# Mutating a minibinder against a coronavirus macro domain

The target was the macro domain of replicase polyprotein 1ab from human coronavirus HKU1.

Target sequence: ELAQLYGLCITPNVCFVKGDIINVARLVKADVIVNPANGHMLHGGGVAKAIAVAAGKKFSKETAAMVKSKGVCQVGDCYVSTGGKLCKTILNIVGPDARQDGRQSYVLLARAYKHLNNYDCCLSTLISAGIFSVPADVSLTYLLGVVDKQVILVSNNKEDFDIIQKCQITSV

Starting binder sequence: MLQIDIEELVKYVKKEATEKELKEIFESEKLLKKFIKKIFKKFGYSTKENEEFKFNYINLRNLLKRIFFGQ

Co-folded model of the target and the binder:
């Protein structure tokens, strides 16, 4: 039990940065940013709205056109789009909503995080942790267990700070 | 895990070194270690060179590279 928990907390590949995701993205010159999208690519609130505003019209038009042509993006899936004015590439990942997806949330969360492994370094928040109601510690556990590539993890939320401080990562 | 306020980090680093000085610091392992320990002290991190230090060092070094050198 304890060994399983500590076995999931690996490596120096995750760096946690306190700050606003847009400010952090600009300061670290992020190439690839994870957008916690919904399946309709309606970037109306929270981090998704901030990203859409910063990325601009080209980003919003591309993601809307994708939904129009391919339909609703499924939970756990990723649409790779332009980053517009914000960065090179945005990974529009549909994380599970714990209120709707129930126990499938864990499998879907693993699937969601797996997309980050296709890139050398992603800037991301905790997928599904906010309004999608997955506990932040659960999301962090899956990030640490699933993603082998470098992640700059961003949050401006005090509860996230406390959870991440409790997570001890031992260097290999 | 390294936890740092990005705006405070950038502000402090710019106060303590010019861009030219940062280049020189990053070319020398000794200067870089001294500089990172200075940042750790400012932000309340231990400078004892245990495994936690090694992890925090790597993360801070990589973060600074991205911020100041685009790497």
């Amino acid at each position: 039990e304890l060994a399983q928990l500590y076995g999931l907390c690996i490596t120096p590949n995750v760096c946690f940065v306190k700050g606003d995701i847009i400010n952090v993205a600009r300061l670290v010159k992020a190439d690839v940013i994870v957008n916690p999208a919904n399946g309709h690519m309606l970037h109306g609130g929270g981090v998704a709205k901030a990203i859409a505003v910063a990325a601009g019209k080209k980003f919003s038009k591309e993601t809307a056109a994708m939904v129009k042509s391919k339909g609703v993006c499924q939970v756990g899936d990723c649409y790779v789009s332009t980053g517009g004015k914000l960065c090179k590439t945005i990974l529009n990942i549909v994380g599970p909503d714990a209120r709707q997806d129930g126990r499938q949330s864990y499998v879907l969360l693993a699937r969601a995080y797996k997309h980050l492994n296709n890139y050398d370094c992603c800037l991301s928040t905790l997928i599904s942790a906010g309004i999608f109601s997955v506990p932040a510690d659960v999301s962090l556990t899956y990030l640490l267990g699933v993603v082998d590539k470098q992640v700059i993890l961003v949050s401006n939320n005090k509860e996230d700070f406390d959870i991440i401080q409790k997570c001890q990562i031992t260097s290999v | 895990m390294l936890q740092i306020d990005i705006e405070e980090l950038v502000k402090y680093v710019k106060k303590e070194a010019t861009e030219k000085e940062l280049k020189e610091i990053f070319e020398s392992e000794k200067l870089l270690k001294k500089f990172i320990k200075k940042i750790f002290k400012k932000f309340g991190y231990s400078t004892k060179e245990n495994e936690e230090f090694k992890f925090n060092y790597i993360n801070l070094r990589n973060l600074l590279k991205r911020i100041f050198f685009g790497q």

All structures and binding outcomes described here were predicted by a computational model, and none was measured.

1. The binder mutations Q3→I + N59→M were predicted to diminish binding relative to the starting design. In the binder's N-terminal loop, Q3 had rested against target F16 and I164 and hydrogen-bonded to the backbone of target F161, while N59 in helix 4 had touched target C15. Both amides became hydrophobic side chains, but the variant could not be placed reliably, and neither mutation could be blamed alone. The starting sequence remained the working design.

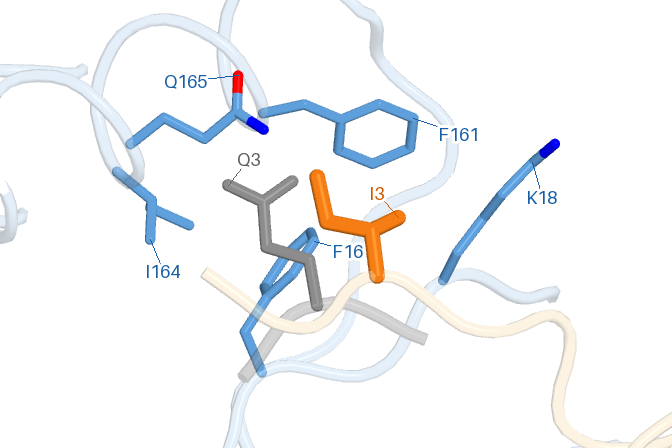
Binder Q3→I near target F16, F161 and I164, with the old side chain gray, the new one orange and target residues blue. Throughout, dashed lines are the polar contacts of just the one model drawn; the text goes by what most predictions agree on, which may be fewer bonds.

2. The mutation E7→L, in binder helix 1, was expected to hurt. The glutamate had formed a hydrogen bond with target N23, which a leucine side chain cannot make. That loss may have mattered, although no dependable structure emerged to confirm it.

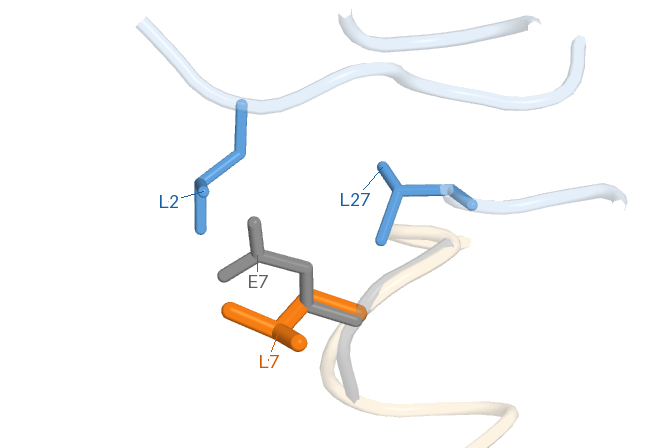
Binder E7→L with target L2 and L27, the old binder overlaid on the new pose.

3. With I4→V, predicted binding was essentially unchanged, and the mutation was not kept. Both residues hydrogen-bonded from the binder's loop to target K18, backbone to backbone, an interaction that needs no particular side chain. Elsewhere, binder helix 4 gained contacts with target I10, P12 and V14, while binder I6 and I67 lost hydrogen bonds, so the changes may have cancelled.

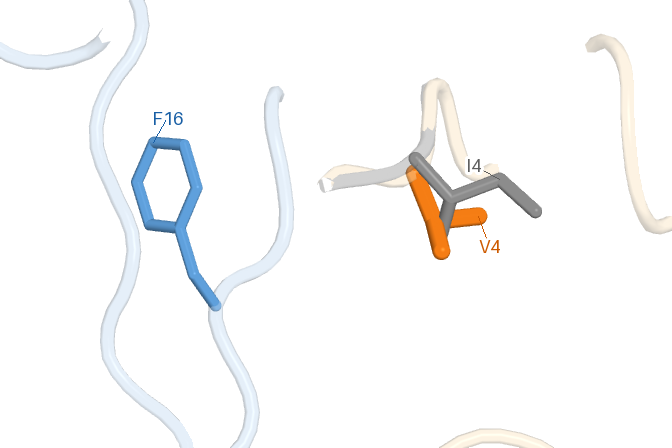
Binder I4→V beside target F16.

4. The variant N59→I + R66→V was expected to be a weaker binder. In helix 4, binder N59 had lain against target C15, and binder R66 against target V28. The new arrangement was uncertain. Both replacements are β-branched, which can be awkward in a helix, and valine may have been too short to reach the target.

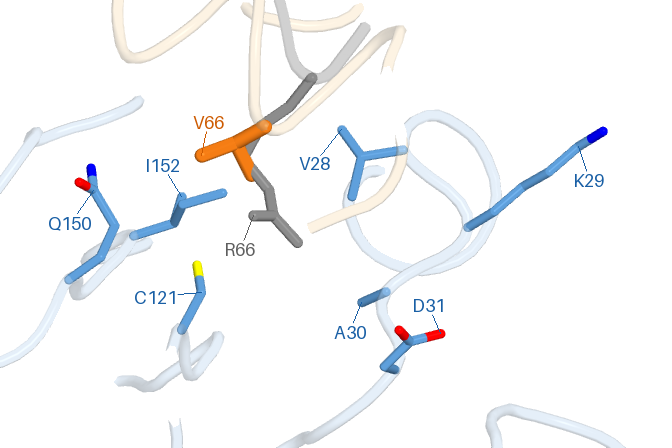
Binder R66→V with target V28, D31, C121 and I152.

5. Making I6→L in binder helix 1 had little effect on predicted binding, and the working design stood. The isoleucine had nestled among target V17, V24 and L27, with its backbone bonded to that of target K18. Leucine has similar size and hydrophobicity, which could explain the tolerance, but the model did not settle on a position for this variant.

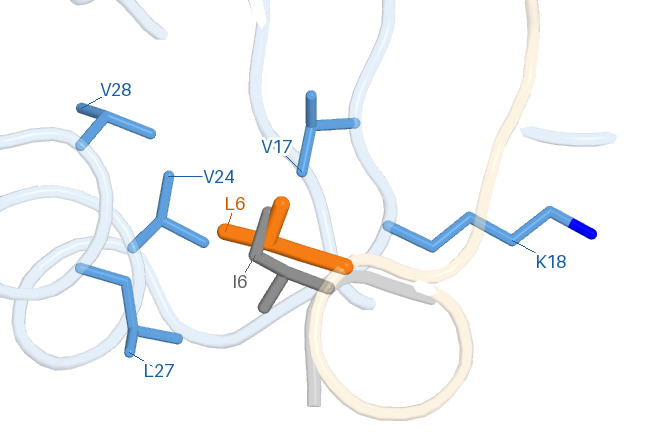
Binder I6→L among target V17, V24, L27 and V28.

6. Together, Q3→L + V10→I + L63→M + R66→Y were predicted to diminish binding. Binder Q3 had contacted target F16, F161 and I164, and binder V10, in helix 1, had only grazed target L27. On helix 4, binder L63 and R66 had met target V17 and V28, respectively. With several regions altered and no trustworthy complex, the cause could not be located.

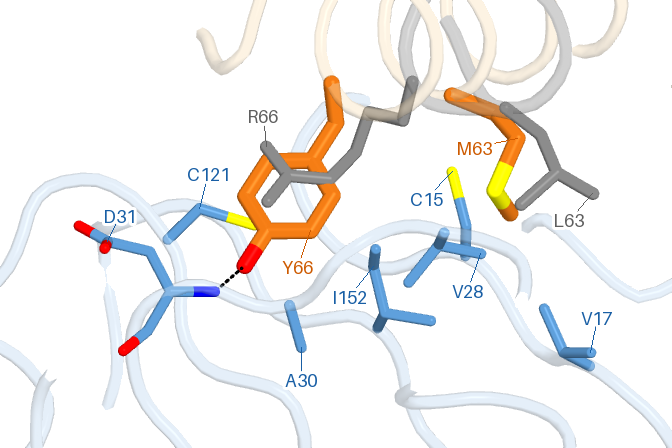
Binder R66→Y + L63→M near target V17, V28, C121 and I152.

7. Weaker binding was predicted for I4→D. The binder's isoleucine had shared a backbone hydrogen bond with target K18, and the aspartate's contacts could not be established. Its short, charged side chain might have favored a different loop conformation, but this was conjecture.

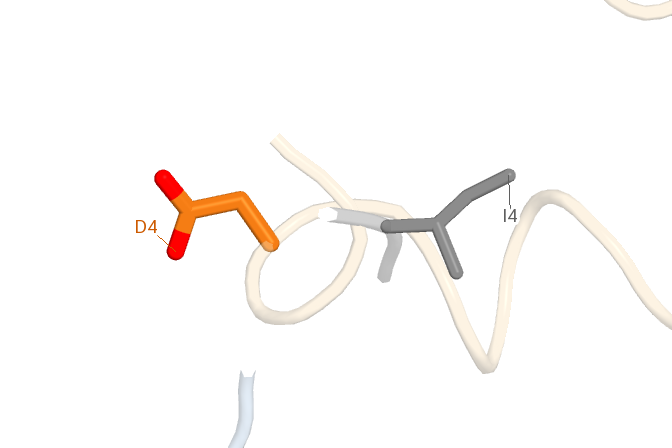
Binder I4→D, the old binder overlaid on the new pose, with no target residue near enough to draw.

8. The pair I58→F + N62→Q, both in binder helix 4, was expected to hurt. Neither original residue had touched the target consistently, and the variant's placement was unreliable. Both side chains grew, but the contacts offered no explanation for the result.

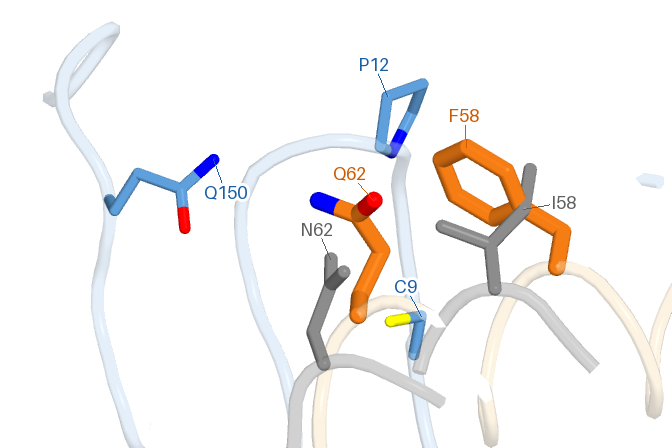
Binder I58→F + N62→Q with target C9, P12 and Q150.

9. The variant F55→K was expected to bind about as well as the working design and was not adopted. Binder F55, in helix 4, had leaned on target P12. Exchanging its ring for a flexible, charged chain at little cost suggested that the ring contributed little here, although the lysine's position remained unresolved.

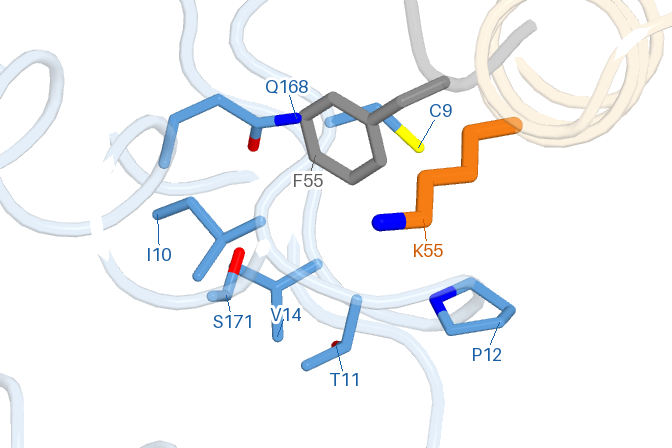
Binder F55→K near target I10, T11 and P12.

10. In combination, Q3→I + I4→V were predicted to boost binding. Binder Q3 had contacted target F16 and I164 and bonded to the backbone of target F161, whereas I3 lay against both phenylalanines. Binder V4 preserved the backbone bond to target K18. Since I4→V alone had been neutral, the gain probably came from giving these aromatic residues a hydrophobic partner, at least with valine next door; Q3→I had not sufficed alongside N59→M. This variant became the working design.

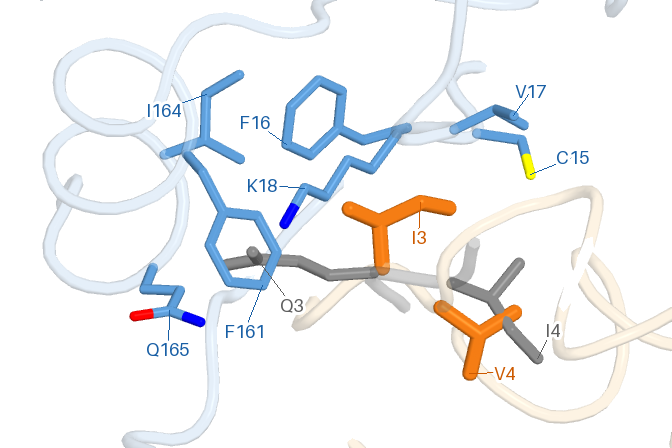
Binder Q3→I + I4→V with target F16, K18, F161 and I164.

11. The mutation V4→E was expected to help. The valine's backbone bond to target K18 disappeared, and the glutamate merely brushed target K18 and Q165. The binder shifted: its M1 formed a backbone bond with target F16, and its L2 and I3 gained contacts with target F16 and C15, respectively, while its I6 and L63 lost some of theirs. No salt bridge to the lysine appeared, so the benefit may have come from repositioning the loop. E4 was carried forward.

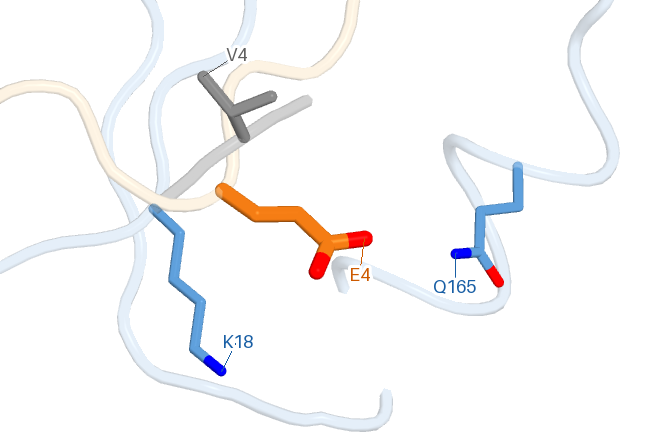
Binder V4→E beside target K18 and Q165.

12. The variant E4→V + T18→S + E19→K + S28→D was expected to be a weaker binder than the new working design. Binder V4 replaced the glutamate's glancing contacts with backbone bonds to target F16 and K18 and a contact with target V17. The binder moved again, and its M1 and L2 lost interactions with target F16. Binder positions 18 and 28, in loops, and 19, in helix 2, had no lasting target contact before or after. Undoing the previous gain was a plausible cause, but indirect effects of the other mutations could not be excluded.

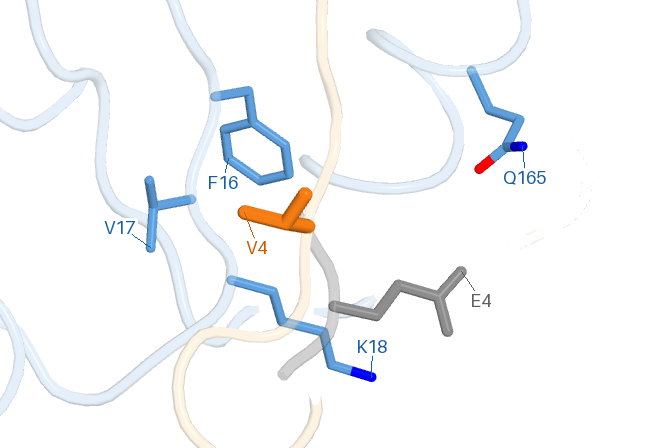
Binder E4→V with target F16, V17, K18 and Q165.

13. The mutations E4→V + F55→I + N59→M + R66→Y were predicted to boost binding greatly, and all entered the working design. Where E4 had scarcely reached the target, binder V4 made backbone bonds with target F16 and K18. Binder F55 had touched target I10 and P12, whereas I55 met target P12, I169 and V172. Binder N59 had bonded to the backbone of target P12 and touched target C15, whereas M59 lay against target P12 and F16. Binder Y66 gave up the arginine's salt bridge with target D31 but bonded to that residue's backbone, kept target V28 and C121, and added target A30 and I152. This largely nonpolar surface probably suited the methionine and the tyrosine, whose ring offers broad contact along with a polar hydroxyl. Because variant 10 already had V4, the advance over it belonged to the helix 4 mutations as a group. N59→M and R66→Y had each appeared in variants predicted to be weaker, so their companions seemed to matter.

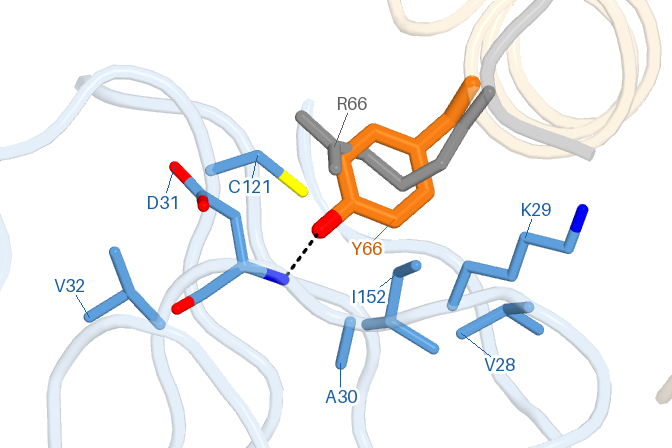
Binder R66→Y among target V28, A30, D31, C121 and I152.

14. A much weaker binder was expected from I6→L + M59→S. Binder I6 had fitted against target V17, V24, L27 and V28, and binder M59 against target P12 and F16. No reliable complex was obtained. Suspicion fell on the small, polar serine, which could hardly replace the methionine's nonpolar surface, but I6→L had been neutral only in an earlier design and might also have contributed.

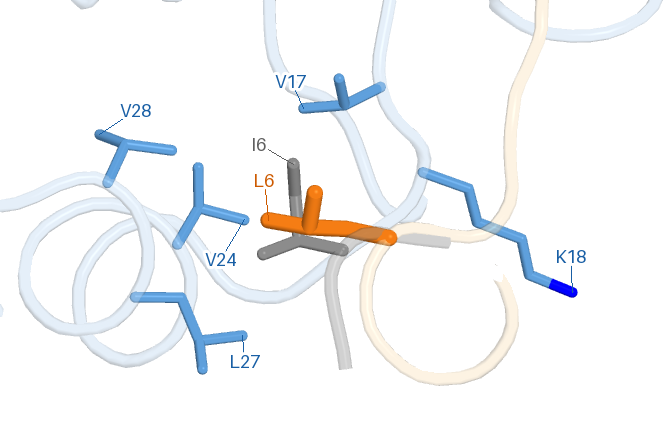
Binder I6→L with target V17, K18, V24, L27 and V28.

15. On its own, I3→T was predicted to diminish binding sharply. The binder's isoleucine had sat against target F16, F161 and Q165, and the variant's placement was doubtful. Threonine retains β-branching but is smaller and carries a hydroxyl, so the result suggested that this aromatic patch needed nonpolar bulk, in agreement with variant 10.

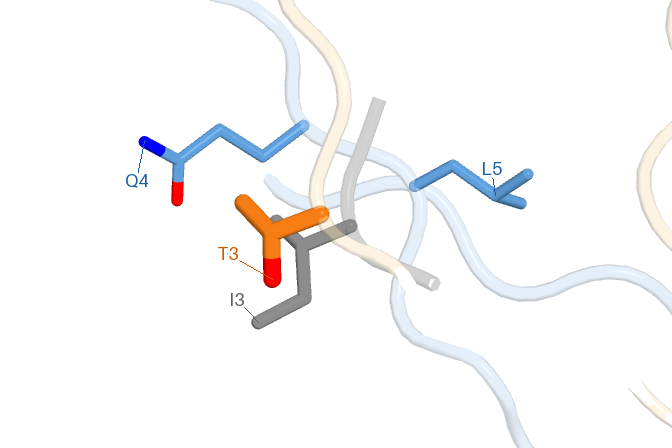
Binder I3→T with target Q4 and L5, the old binder overlaid on the new pose.

16. The set V4→I + I55→F + M59→N + Y66→R was expected to hurt. Binder I4 lost the valine's backbone bonds and only skimmed target K18. Binder F55 kept target I169 but traded target P12 and V172 for I10, and binder N59 touched target C15 in place of P12 and F16. Binder R66 retained target V28, C121 and I152 but lost target A30 and the bond to the D31 backbone. The loop gained some contacts elsewhere, but these apparently did not compensate, and the working design was retained.

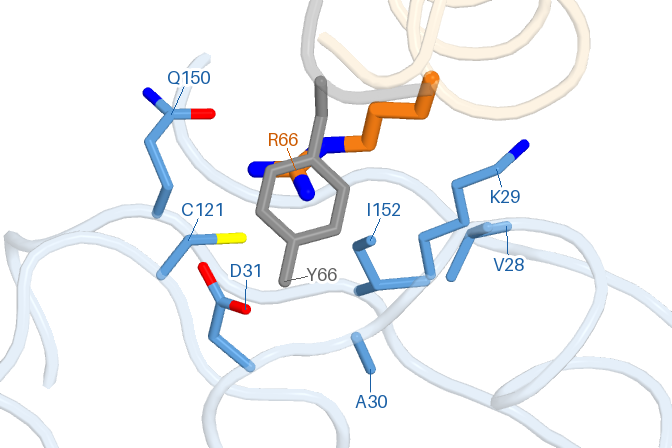
Binder Y66→R near target V28, D31, C121, Q150 and I152.

17. Far weaker binding was predicted for E7→D + I55→F + M59→N + Y66→R. The binder changed position, and its D7 bonded to target N23 where E7 had touched target L27. Binder F55 met target I10 and P12 but no longer I169 or V172. Binder N59 contacted target C15 and the P12 backbone, losing target F16. Binder R66 stayed on target V28 and bonded to the V28 and K29 backbones, but left target A30, D31, C121 and I152. New hydrogen bonds thus seemed a poor exchange for nonpolar contact, although the share due to E7→D was not isolated.

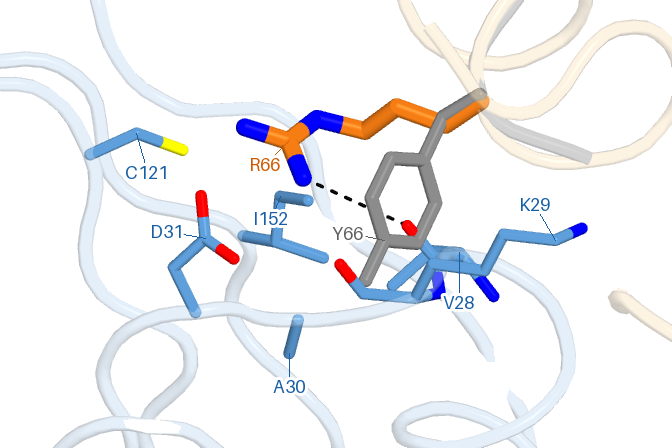
Binder Y66→R with target V28, K29, A30 and D31, the old binder overlaid on the new pose.

18. The pair M1→Q + V4→W was predicted to diminish binding. At the tip of the binder's loop, Q1 kept the methionine's contacts with target I10, F16 and I169 and added target I164 and C167, but lost a backbone hydrogen bond to target Q165. Binder W4 maintained the backbone bonds to target F16 and K18. Farther away, binder E51 lost target S171 and V172, and binder M59 lost target F16. The loop's added contacts may therefore have come at the expense of helix 4.

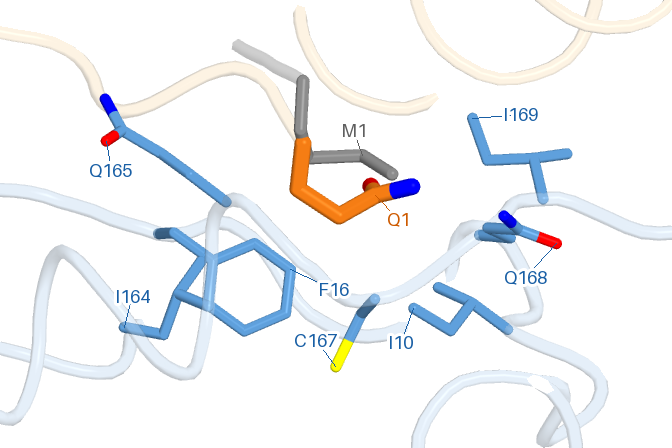
Binder M1→Q among target I10, F16, I164, C167 and I169.

The best design overall was variant 13, which differed from the start by Q3→I + I4→V + F55→I + N59→M + R66→Y. It was expected to be a far stronger binder than the starting design, and its interface was modelled with confidence.

Final binder sequence: MLIVDIEELVKYVKKEATEKELKEIFESEKLLKKFIKKIFKKFGYSTKENEEFKINYIMLRNLLKYIFFGQ

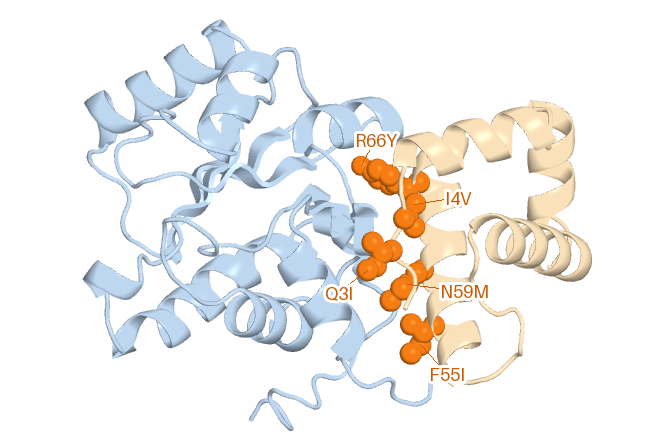
The whole final complex, with the target pale blue, the binder pale orange and side chains that differ from the start as orange spheres.

The predictions favored a binder that combined backbone hydrogen bonds with broad nonpolar contact. In the binder's loop, the clearest preference was for a hydrophobic isoleucine at position 3, against target F16 and F161. Binder M1 covered target I10, F16 and I169, and binder V4 paired with the backbone of target F16 and K18. Position 4 followed no simple side-chain rule, since glutamate was expected to help in one setting and aspartate to hurt in another. In helix 1, an aliphatic residue at binder position 6 suited target V17, V24, L27 and V28.

On binder helix 4, the predictions favored three residues as a set: isoleucine at 55 for target P12, I169 and V172; methionine at 59 for target P12 and F16; and tyrosine at 66 for target V28, A30, C121 and I152 and the D31 backbone. They disfavored threonine at binder position 3 and, in the starting design, leucine at 7. They also disfavored combinations that put a small polar residue back at 59, restored arginine at 66, enlarged 58 and 62, or paired glutamine at 1 with tryptophan at 4.